Edits to a minibinder against an At1g61320/AtMIF1 LRR domain-containing protein

A histidine on a short helix marked the binding site on the target, an At1g61320/AtMIF1 leucine-rich repeat (LRR) domain-containing protein from Mollusca. All structures and outcomes described here were computed, and none was measured in an assay.

Target sequence: MPALKTLTVHCVSVDSIELNLCSDDQLVLDSCVIQALGSIDFLRLFDCKVNLLSVSMPLARTVVLYRCHMTDYVLQMALHGCPNIAHLNLEKCRNITQVGVEALPLKFLNLFGCRDVHRLELDCPQLLAINLGQCPNVRLYVGGVEQDLADLCGRGVQIVLPGDSIRWTHDYPP

Starting binder, 68 residues: MSEAERKKYYRLFRWIIRSLKREAEEQGVYDPEEIRKIIKKVVDKLRPKPSEEAMELFEELLNEELSQ

Structure prediction before any mutation:
């Protein structure tokens, strides 16, 4: 398996950062550290096993972690560094069992095919749509209290339900 | 530090501490001082760097978890 022990990006101002082997192989990232002084609008990791993801991207609007493998705390560390995130796409990620998205300006959350997720803690007043397709065991929590997914529909949030197979466009906000 | 900011750090640090403690124990590491070292190494890489107040909260939560 291809492996990169450390990736460090410091003091960069670019439109996007994308890491993709363009193959069926999975890249192992022991440590991925991104510290942006300038504008980074997009972060895209494709087919990565990420053991540490520490980012400071205050202007980033979109994070795509497609078919990646990471634990819950690695995801939470990455979200900590993206206070203005509007679109989070975790389609077909593995080993994530709980997702907490709280006090973030998130408009779109794609968890399609995150089959290990069983707990979603959600406090995103700007949320417009969520994709929970192929998430057979997901349960929704607000403030630690389990909610019916229908409560989101009642608030006008578009939902792809866990039993559905409808996918979104991966690389663009809806 | 605001209450909202403190609540965010509380949740983040609890997730990190509990996940790494569980992973360490699954690999046969039970010594609290070894677990503390593992967790601190990860938190030291957290970006943006937490404030002194946030790190005080981290130490409190770490001590609470490892004293059980």
């Amino acid at each position: 398996m291809p492996a990169l022990k450390t990736l460090t990006v410091h003091c960069v101002s670019v439109d996007s950062i994308e890491l993709n082997l363009c193959s069926d192989d999975q890249l192992v990232l022991d440590s991925c550290v991104i510290q942006a002084l300038g504008s980074i609008d997009f972060l895209r990791l494709f087919d990565c096993k990420v053991n540490l993801l520490s980012v400071s991207m205050p202007l980033a609007r979109t994070v795509v972690l497609y078919r990646c493998h990471m634990t819950d705390y690695v995801l939470q560390m990455a979200l900590h560094g993206c206070p203005n995130i509007a679109h989070l796409n975790l389609e077909k990620c593995r080993n994530i069992t709980q997702v907490g998205v709280e006090a973030l300006p998130l408009k779109f959350l794609n968890l399609f095919g995150c089959r290990d997720v069983h707990r979603l803690e959600l406090d995103c007043p700007q949320l417009l749509a969520i994709n929970l397709g192929q998430c057979p065991n997901v349960r929704l929590y607000v403030g630690g209290v389990e909610q019916d997914l229908a409560d989101l529909c009642g608030r006008g949030v578009q939902i792809v339900l866990p039993g559905d197979s409808i996918r979104w466009t991966h690389d663009y906000p809806p | 530090m605001s209450e909202a900011e403190r609540k965010k750090y509380y949740r983040l640090f609890r997730w990190i501490i509990r996940s790494l403690k569980r992973e360490a124990e699954e690999q046969g590491v039970y010594d609290p001082e070894e677990i503390r070292k593992i967790i601190k190494k990860v938190v030291d890489k957290l970006r943006p760097k937490p404030s002194e107040e946030a790190m005080e909260l981290f130490e409190e939560l770490l001590n609470e978890e490892l004293s059980q």

That histidine, H80, shared its helix with the target's D72, Y73, Q76 and M77, flanked by strands carrying L52 and S54 on one side and G100 and E102 on the other. The binder met this surface with its first two helices and the loop after the second. Each mutant was built on the best design so far, the current lead, and compared with it. All edits refer to the binder.

Mutant 1. The interaction made by E52K was predicted to keep about the strength of the current lead. Neither side chain at this helix 3 position made steady contact with the target, which probably explained the tolerance of a charge reversal. The edit was not kept.

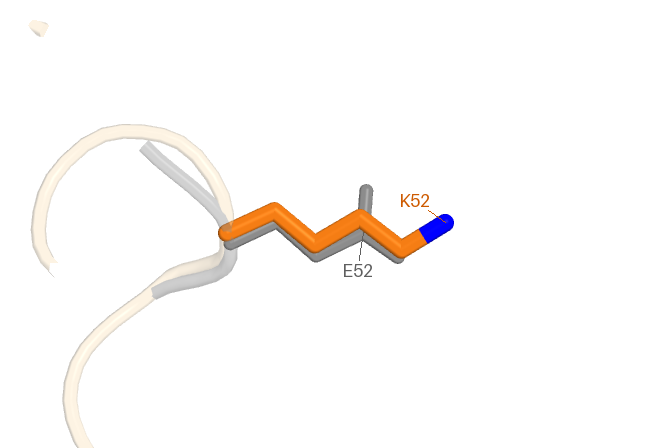
E52K, with no target residue near enough to draw; close-ups show the old side chain in gray, the new in orange and target residues in blue. Dashes in these pictures mark polar contacts in a single prediction; the text goes by what most predictions agree on, which may be fewer bonds.

Mutant 2. Once L46E was in the sequence, predicted affinity was far lower. In the loop, leucine had rested against the target's M77 and H80, whereas the mutant could not be placed reliably. A carboxylate is costly to remove from water and probably made a poor partner for methionine.

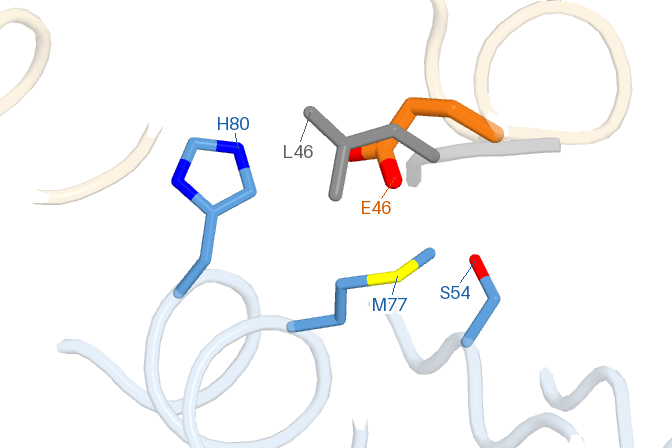
L46E overlaid on the lead's pose, beside target S54, M77 and H80.

Mutant 3. In the modelled complex, Y9F/R11K/L46F/P48I bound far less favorably than the current lead. Binder Y9, L46 and P48 had all touched the target's H80, and R11 had formed a salt bridge with its E102. No dependable binding position emerged. Bulkier loop residues may have crowded H80, although no edit was isolated.

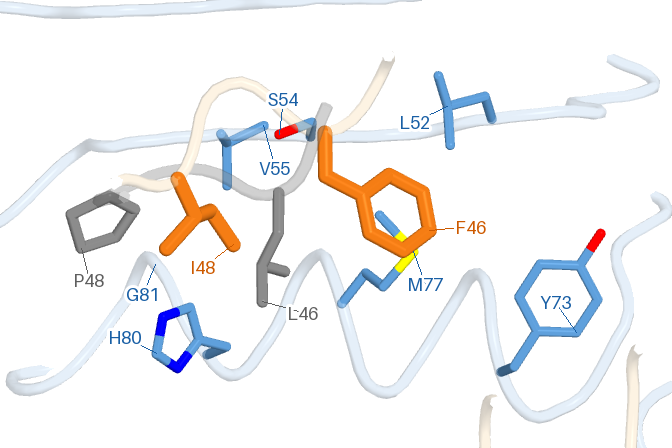
P48I and L46F overlaid on the lead's pose, near target M77, H80 and G81.

Mutant 4. With L12H/E23L/L46K/R47S included, the binder was expected to underperform the current lead by a wide margin, and its placement was uncertain. L12 and L46 had supplied nonpolar contact to target Q76, M77 and H80, R47 had lain against S54, and E23 had been peripheral. Making both leucines polar was one plausible cause.

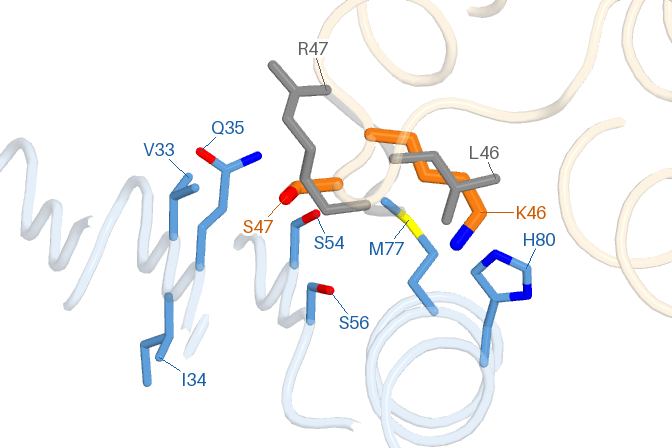
R47S and L46K overlaid on the lead's pose, near target S54, S56, M77 and H80.

Mutant 5. The L12F/E23A/L46V/R47L interaction was computed to lose much of the current lead's strength, with no trustworthy arrangement on the target. Positions 12 and 46 stayed hydrophobic, so shape around the target's H80 may also have mattered, though the edits at 23 and 47 confounded that reading.

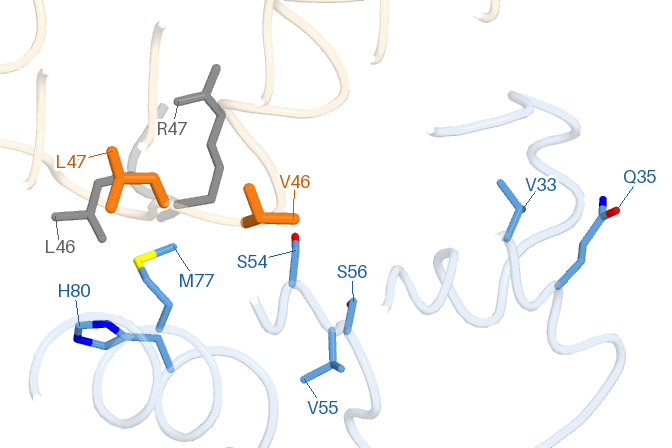
R47L and L46V with target S54, V55, M77 and H80.

Mutant 6. After Y9F/L20Q/R47L was introduced, predicted affinity fell sharply and the binding mode was unresolved. The edits removed a hydroxyl from the ring beside target H80, put an amide where leucine had met Y73, and took the charge from the residue lying on S54. Any of these could have contributed.

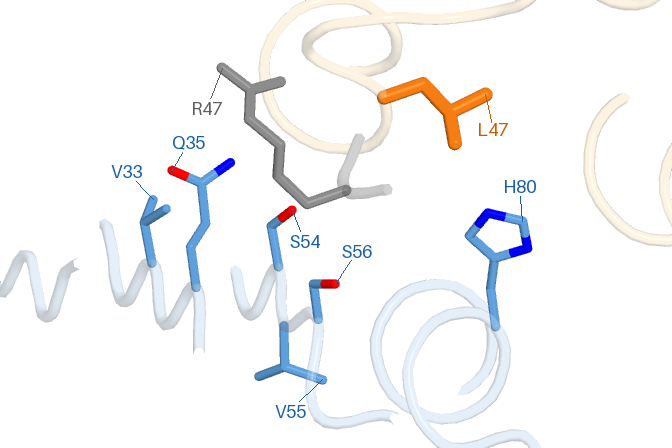
R47L overlaid on the lead's pose, near target S54, V55 and S56.

Mutant 7. When modelled with the target, W15R/L20V/E23H/R47P bound much less favorably than the current lead and had no reliable orientation. In helix 1, W15 had covered target D72, Q76 and Q98 to G100, while L20 had touched Y73. R47 had made a backbone hydrogen bond to S54, which proline, restrictive and lacking an amide hydrogen, might have disturbed.

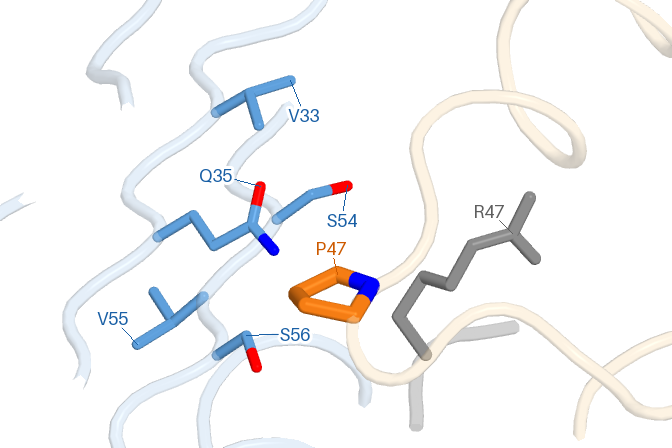
R47P with target Q35, S54, V55 and S56.

Mutant 8. Carrying K41E, the binder was predicted to track the current lead closely. Neither residue at this helix 2 position engaged the target steadily. Elsewhere, binder K8 lost its hydrogen bond to the backbone of target A103, apparently at little cost. The starting design remained the lead.

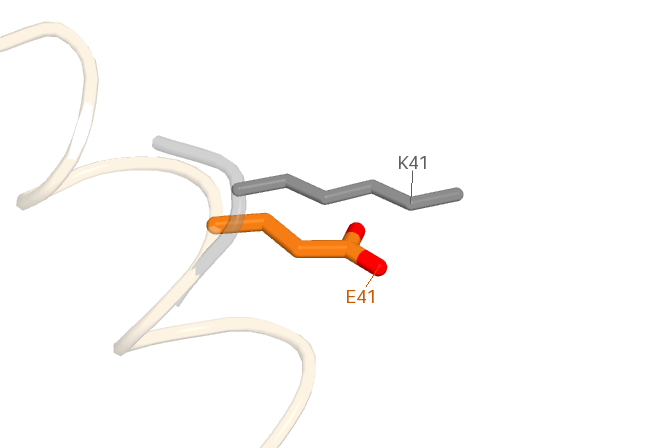
K41E, with no target residue near enough to draw.

Mutant 9. The interaction made by K45I was predicted to gain greatly in strength over the current lead. In helix 2, lysine had touched target L52 and made a backbone hydrogen bond to S54. Isoleucine kept both and added packing against S54 and M77, suggesting that its branched, nonpolar side chain fitted this patch well.

Helix 1 contacts also shifted. Binder W15 left target D72, reached E121 and hydrogen-bonded to E102, while S19 met D72. The K8 hydrogen bond and the R11 salt bridge disappeared. This mutant became the current lead.

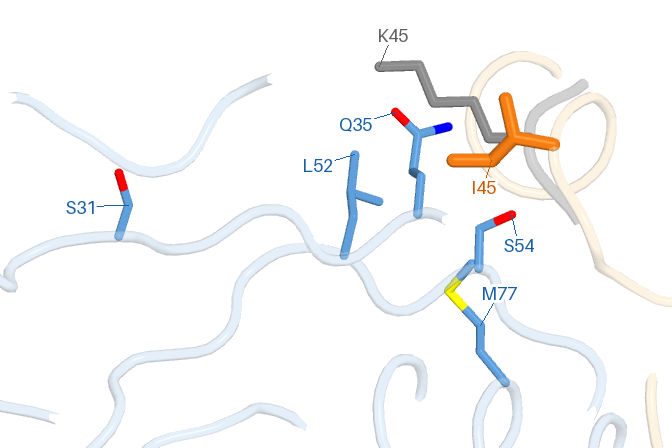
K45I with target L52, S54 and M77.

Mutant 10. Once W15R was added, computed affinity was far lower, and the binder could not be positioned with confidence. Tryptophan had spanned target Q76, Q98 to G100 and E121 and donated a hydrogen bond to E102. In this background, a flexible arginine apparently could not substitute for the broad ring.

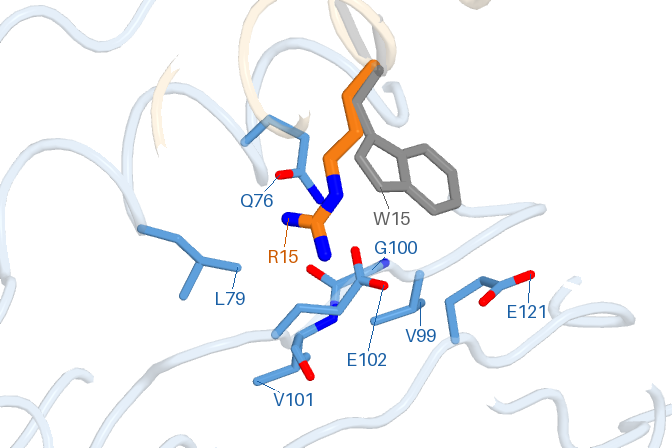
W15R overlaid on the lead's pose, near target Q76, G100, E102 and E121.

Mutant 11. In the computed complex, R22Y/E23D/I45V bound far less favorably than the current lead, with no well-defined placement. Tyrosine could not maintain the salt bridge from binder R22 to target D72, and valine offered less reach toward L52 and M77. E23 had only grazed T71 and Y73. The effects could not be separated.

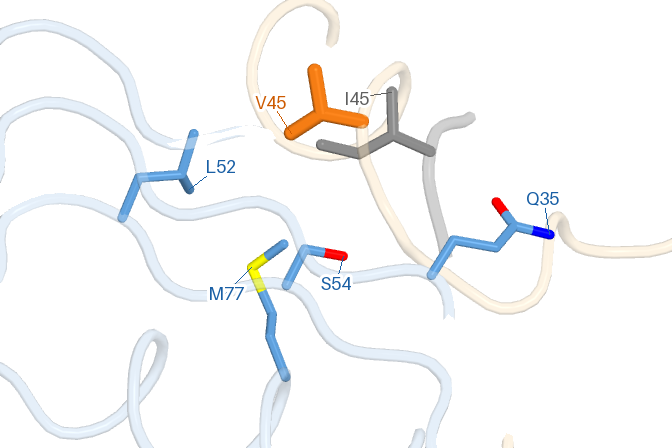
I45V with target L52, S54 and M77.

Mutant 12. With W15R/I45K/E59L included, the binder was predicted to outbind the current lead. R15 covered less than tryptophan had, touching target Q76 and G100, but formed a salt bridge with E102. The restored K45 kept L52 and the backbone bond to S54 while giving up the extra packing. Position 59, in helix 3, had no steady contact before or after. Elsewhere, binder I16 met target M77 and E23 hydrogen-bonded to Y73, while R47 left V55 and S56.

Since W15R alone had been strongly unfavorable in mutant 10, its effect seemed to depend on position 45, position 59 or both, in a way the contacts did not explain. All three edits were carried forward.

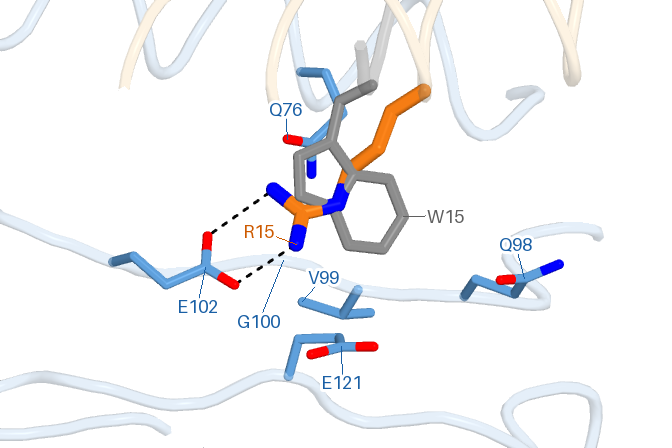
W15R with target Q76, G100, E102 and E121.

Mutant 13. The R22K/E23H/K41E/E52K interaction was computed to gain strength over the current lead. At the helix 1 edge of the interface, position 22 lost a faint contact with target Q98, and H23 merely brushed T71 and Y73, where glutamate had hydrogen-bonded to Y73. Positions 41 and 52, each about neutral when edited earlier, still made no steady contact. The contacts did not account for the gain. This mutant became the current lead.

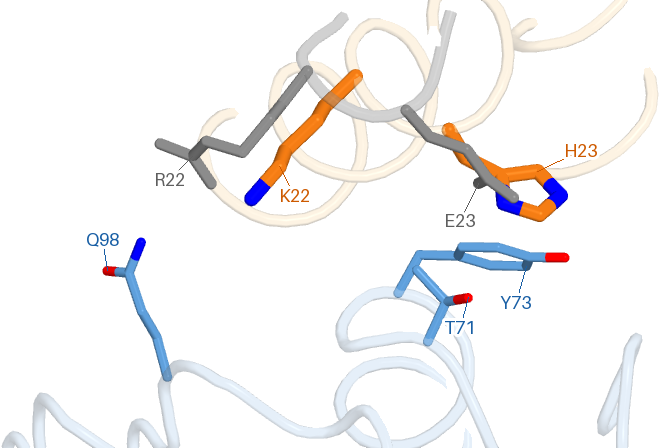
E23H and R22K with target T71, Y73 and Q98.

Mutant 14. Once R11K/I16L/L20A was in the sequence, expected affinity was much lower, and no credible complex was obtained. R11 had lain against target E102, I16 against Y73 and Q76, and L20 against Y73. Reshaping one nonpolar neighbor of that tyrosine while truncating another may have left the ring poorly covered.

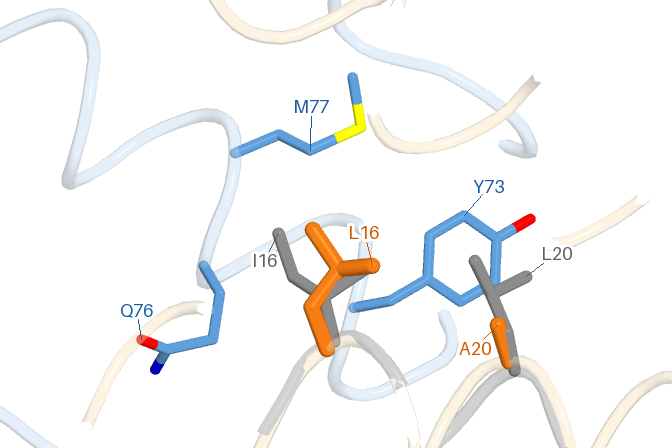
I16L and L20A overlaid on the lead's pose, beside target Y73, Q76 and M77.

Mutant 15. In the model with the target, P48L bound far less favorably than the current lead, and its position was doubtful. Proline had sat against target H80 and hydrogen-bonded to it through the backbone. Its ring probably held the loop in a suitable shape, which leucine, like the isoleucine of mutant 3, would not enforce.

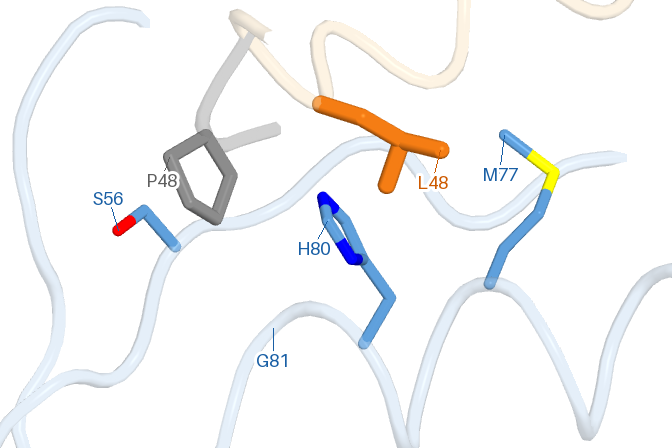
P48L overlaid on the lead's pose, near target M77, H80 and G81.

Mutant 16. With F13Y/L20V/R47P/N63D present, the binder was expected to fall far behind the current lead and lacked a convincing binding mode. F13 and N63 had made no steady target contact. The likelier causes were the shorter side chain facing target Y73 and the proline replacing R47, which had stretched along S54, V55 and S56.

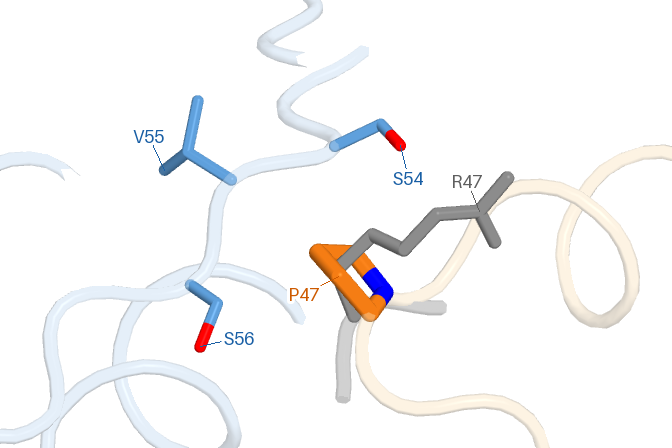
R47P overlaid on the lead's pose, beside target S54, V55 and S56.

Mutant 17. The Y9R/S19A/H23D/R47M interaction was predicted to be far weaker than that of the current lead, and its geometry was unsettled. The edits removed the aromatic ring beside target H80, the arginine along S54 to S56, and the hydroxyl of S19, a residue that had hydrogen-bonded to the Y73 backbone. They also added an acid near Y73. None could be singled out.

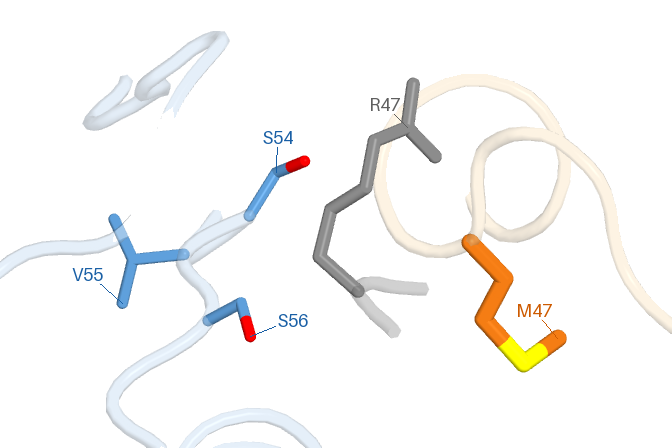
R47M overlaid on the lead's pose, beside target S54, V55 and S56.

Mutant 18. Once R15K was made, predicted affinity dropped steeply, and the binder could not be located reliably on the target. Arginine had lain over target Q76 and G100 while pairing with E102. Lysine preserved the charge, so reach or a flat hydrogen-bonding group, features that arginine shares with tryptophan, probably mattered.

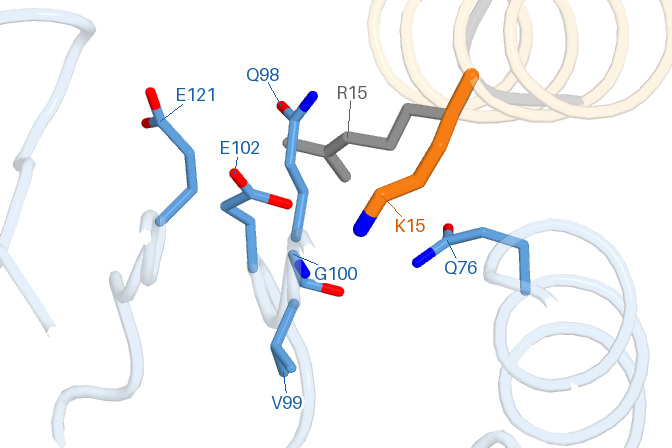
R15K overlaid on the lead's pose, near target Q76, G100 and E102.

The best design overall was mutant 13, which differed from the start by W15R/R22K/E23H/K41E/E52K/E59L. It was predicted to bind far better than the starting design, through a confidently modelled interface.

Final sequence: MSEAERKKYYRLFRRIIRSLKKHAEEQGVYDPEEIRKIIKEVVDKLRPKPSKEAMELFLELLNEELSQ

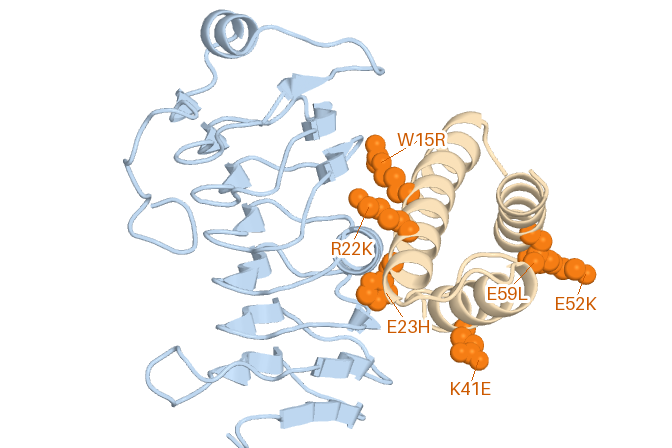
The final complex, with the target in pale blue, the binder in pale orange and side chains differing from the start as orange spheres.

The predictions favored a binder that surrounded the target's H80 with Y9, L12, L46 and P48, covered Y73 with the nonpolar I16, L20 and V42, and offered S19 to the Y73 backbone. Binder R11 lay against target E102 and R47 along S54 to S56. Single edits most directly supported leucine at 46 and proline at 48. Positions 9, 11, 12, 16, 19, 20 and 47 were changed only in groups, so their individual requirements remained uncertain, and V42 was untested.

Near the target's E102, the predictions favored a large, flat hydrogen-bond donor at binder position 15, chosen together with the residue at 45, which faced L52 and S54. Tryptophan worked well with I45, and arginine better still with K45 and L59. Positions 41 and 52 tolerated charge reversal. The changes to avoid, on these predictions, were an acid at 46, loss of the proline at 48, lysine at 15, and arginine at 15 alongside I45 and E59.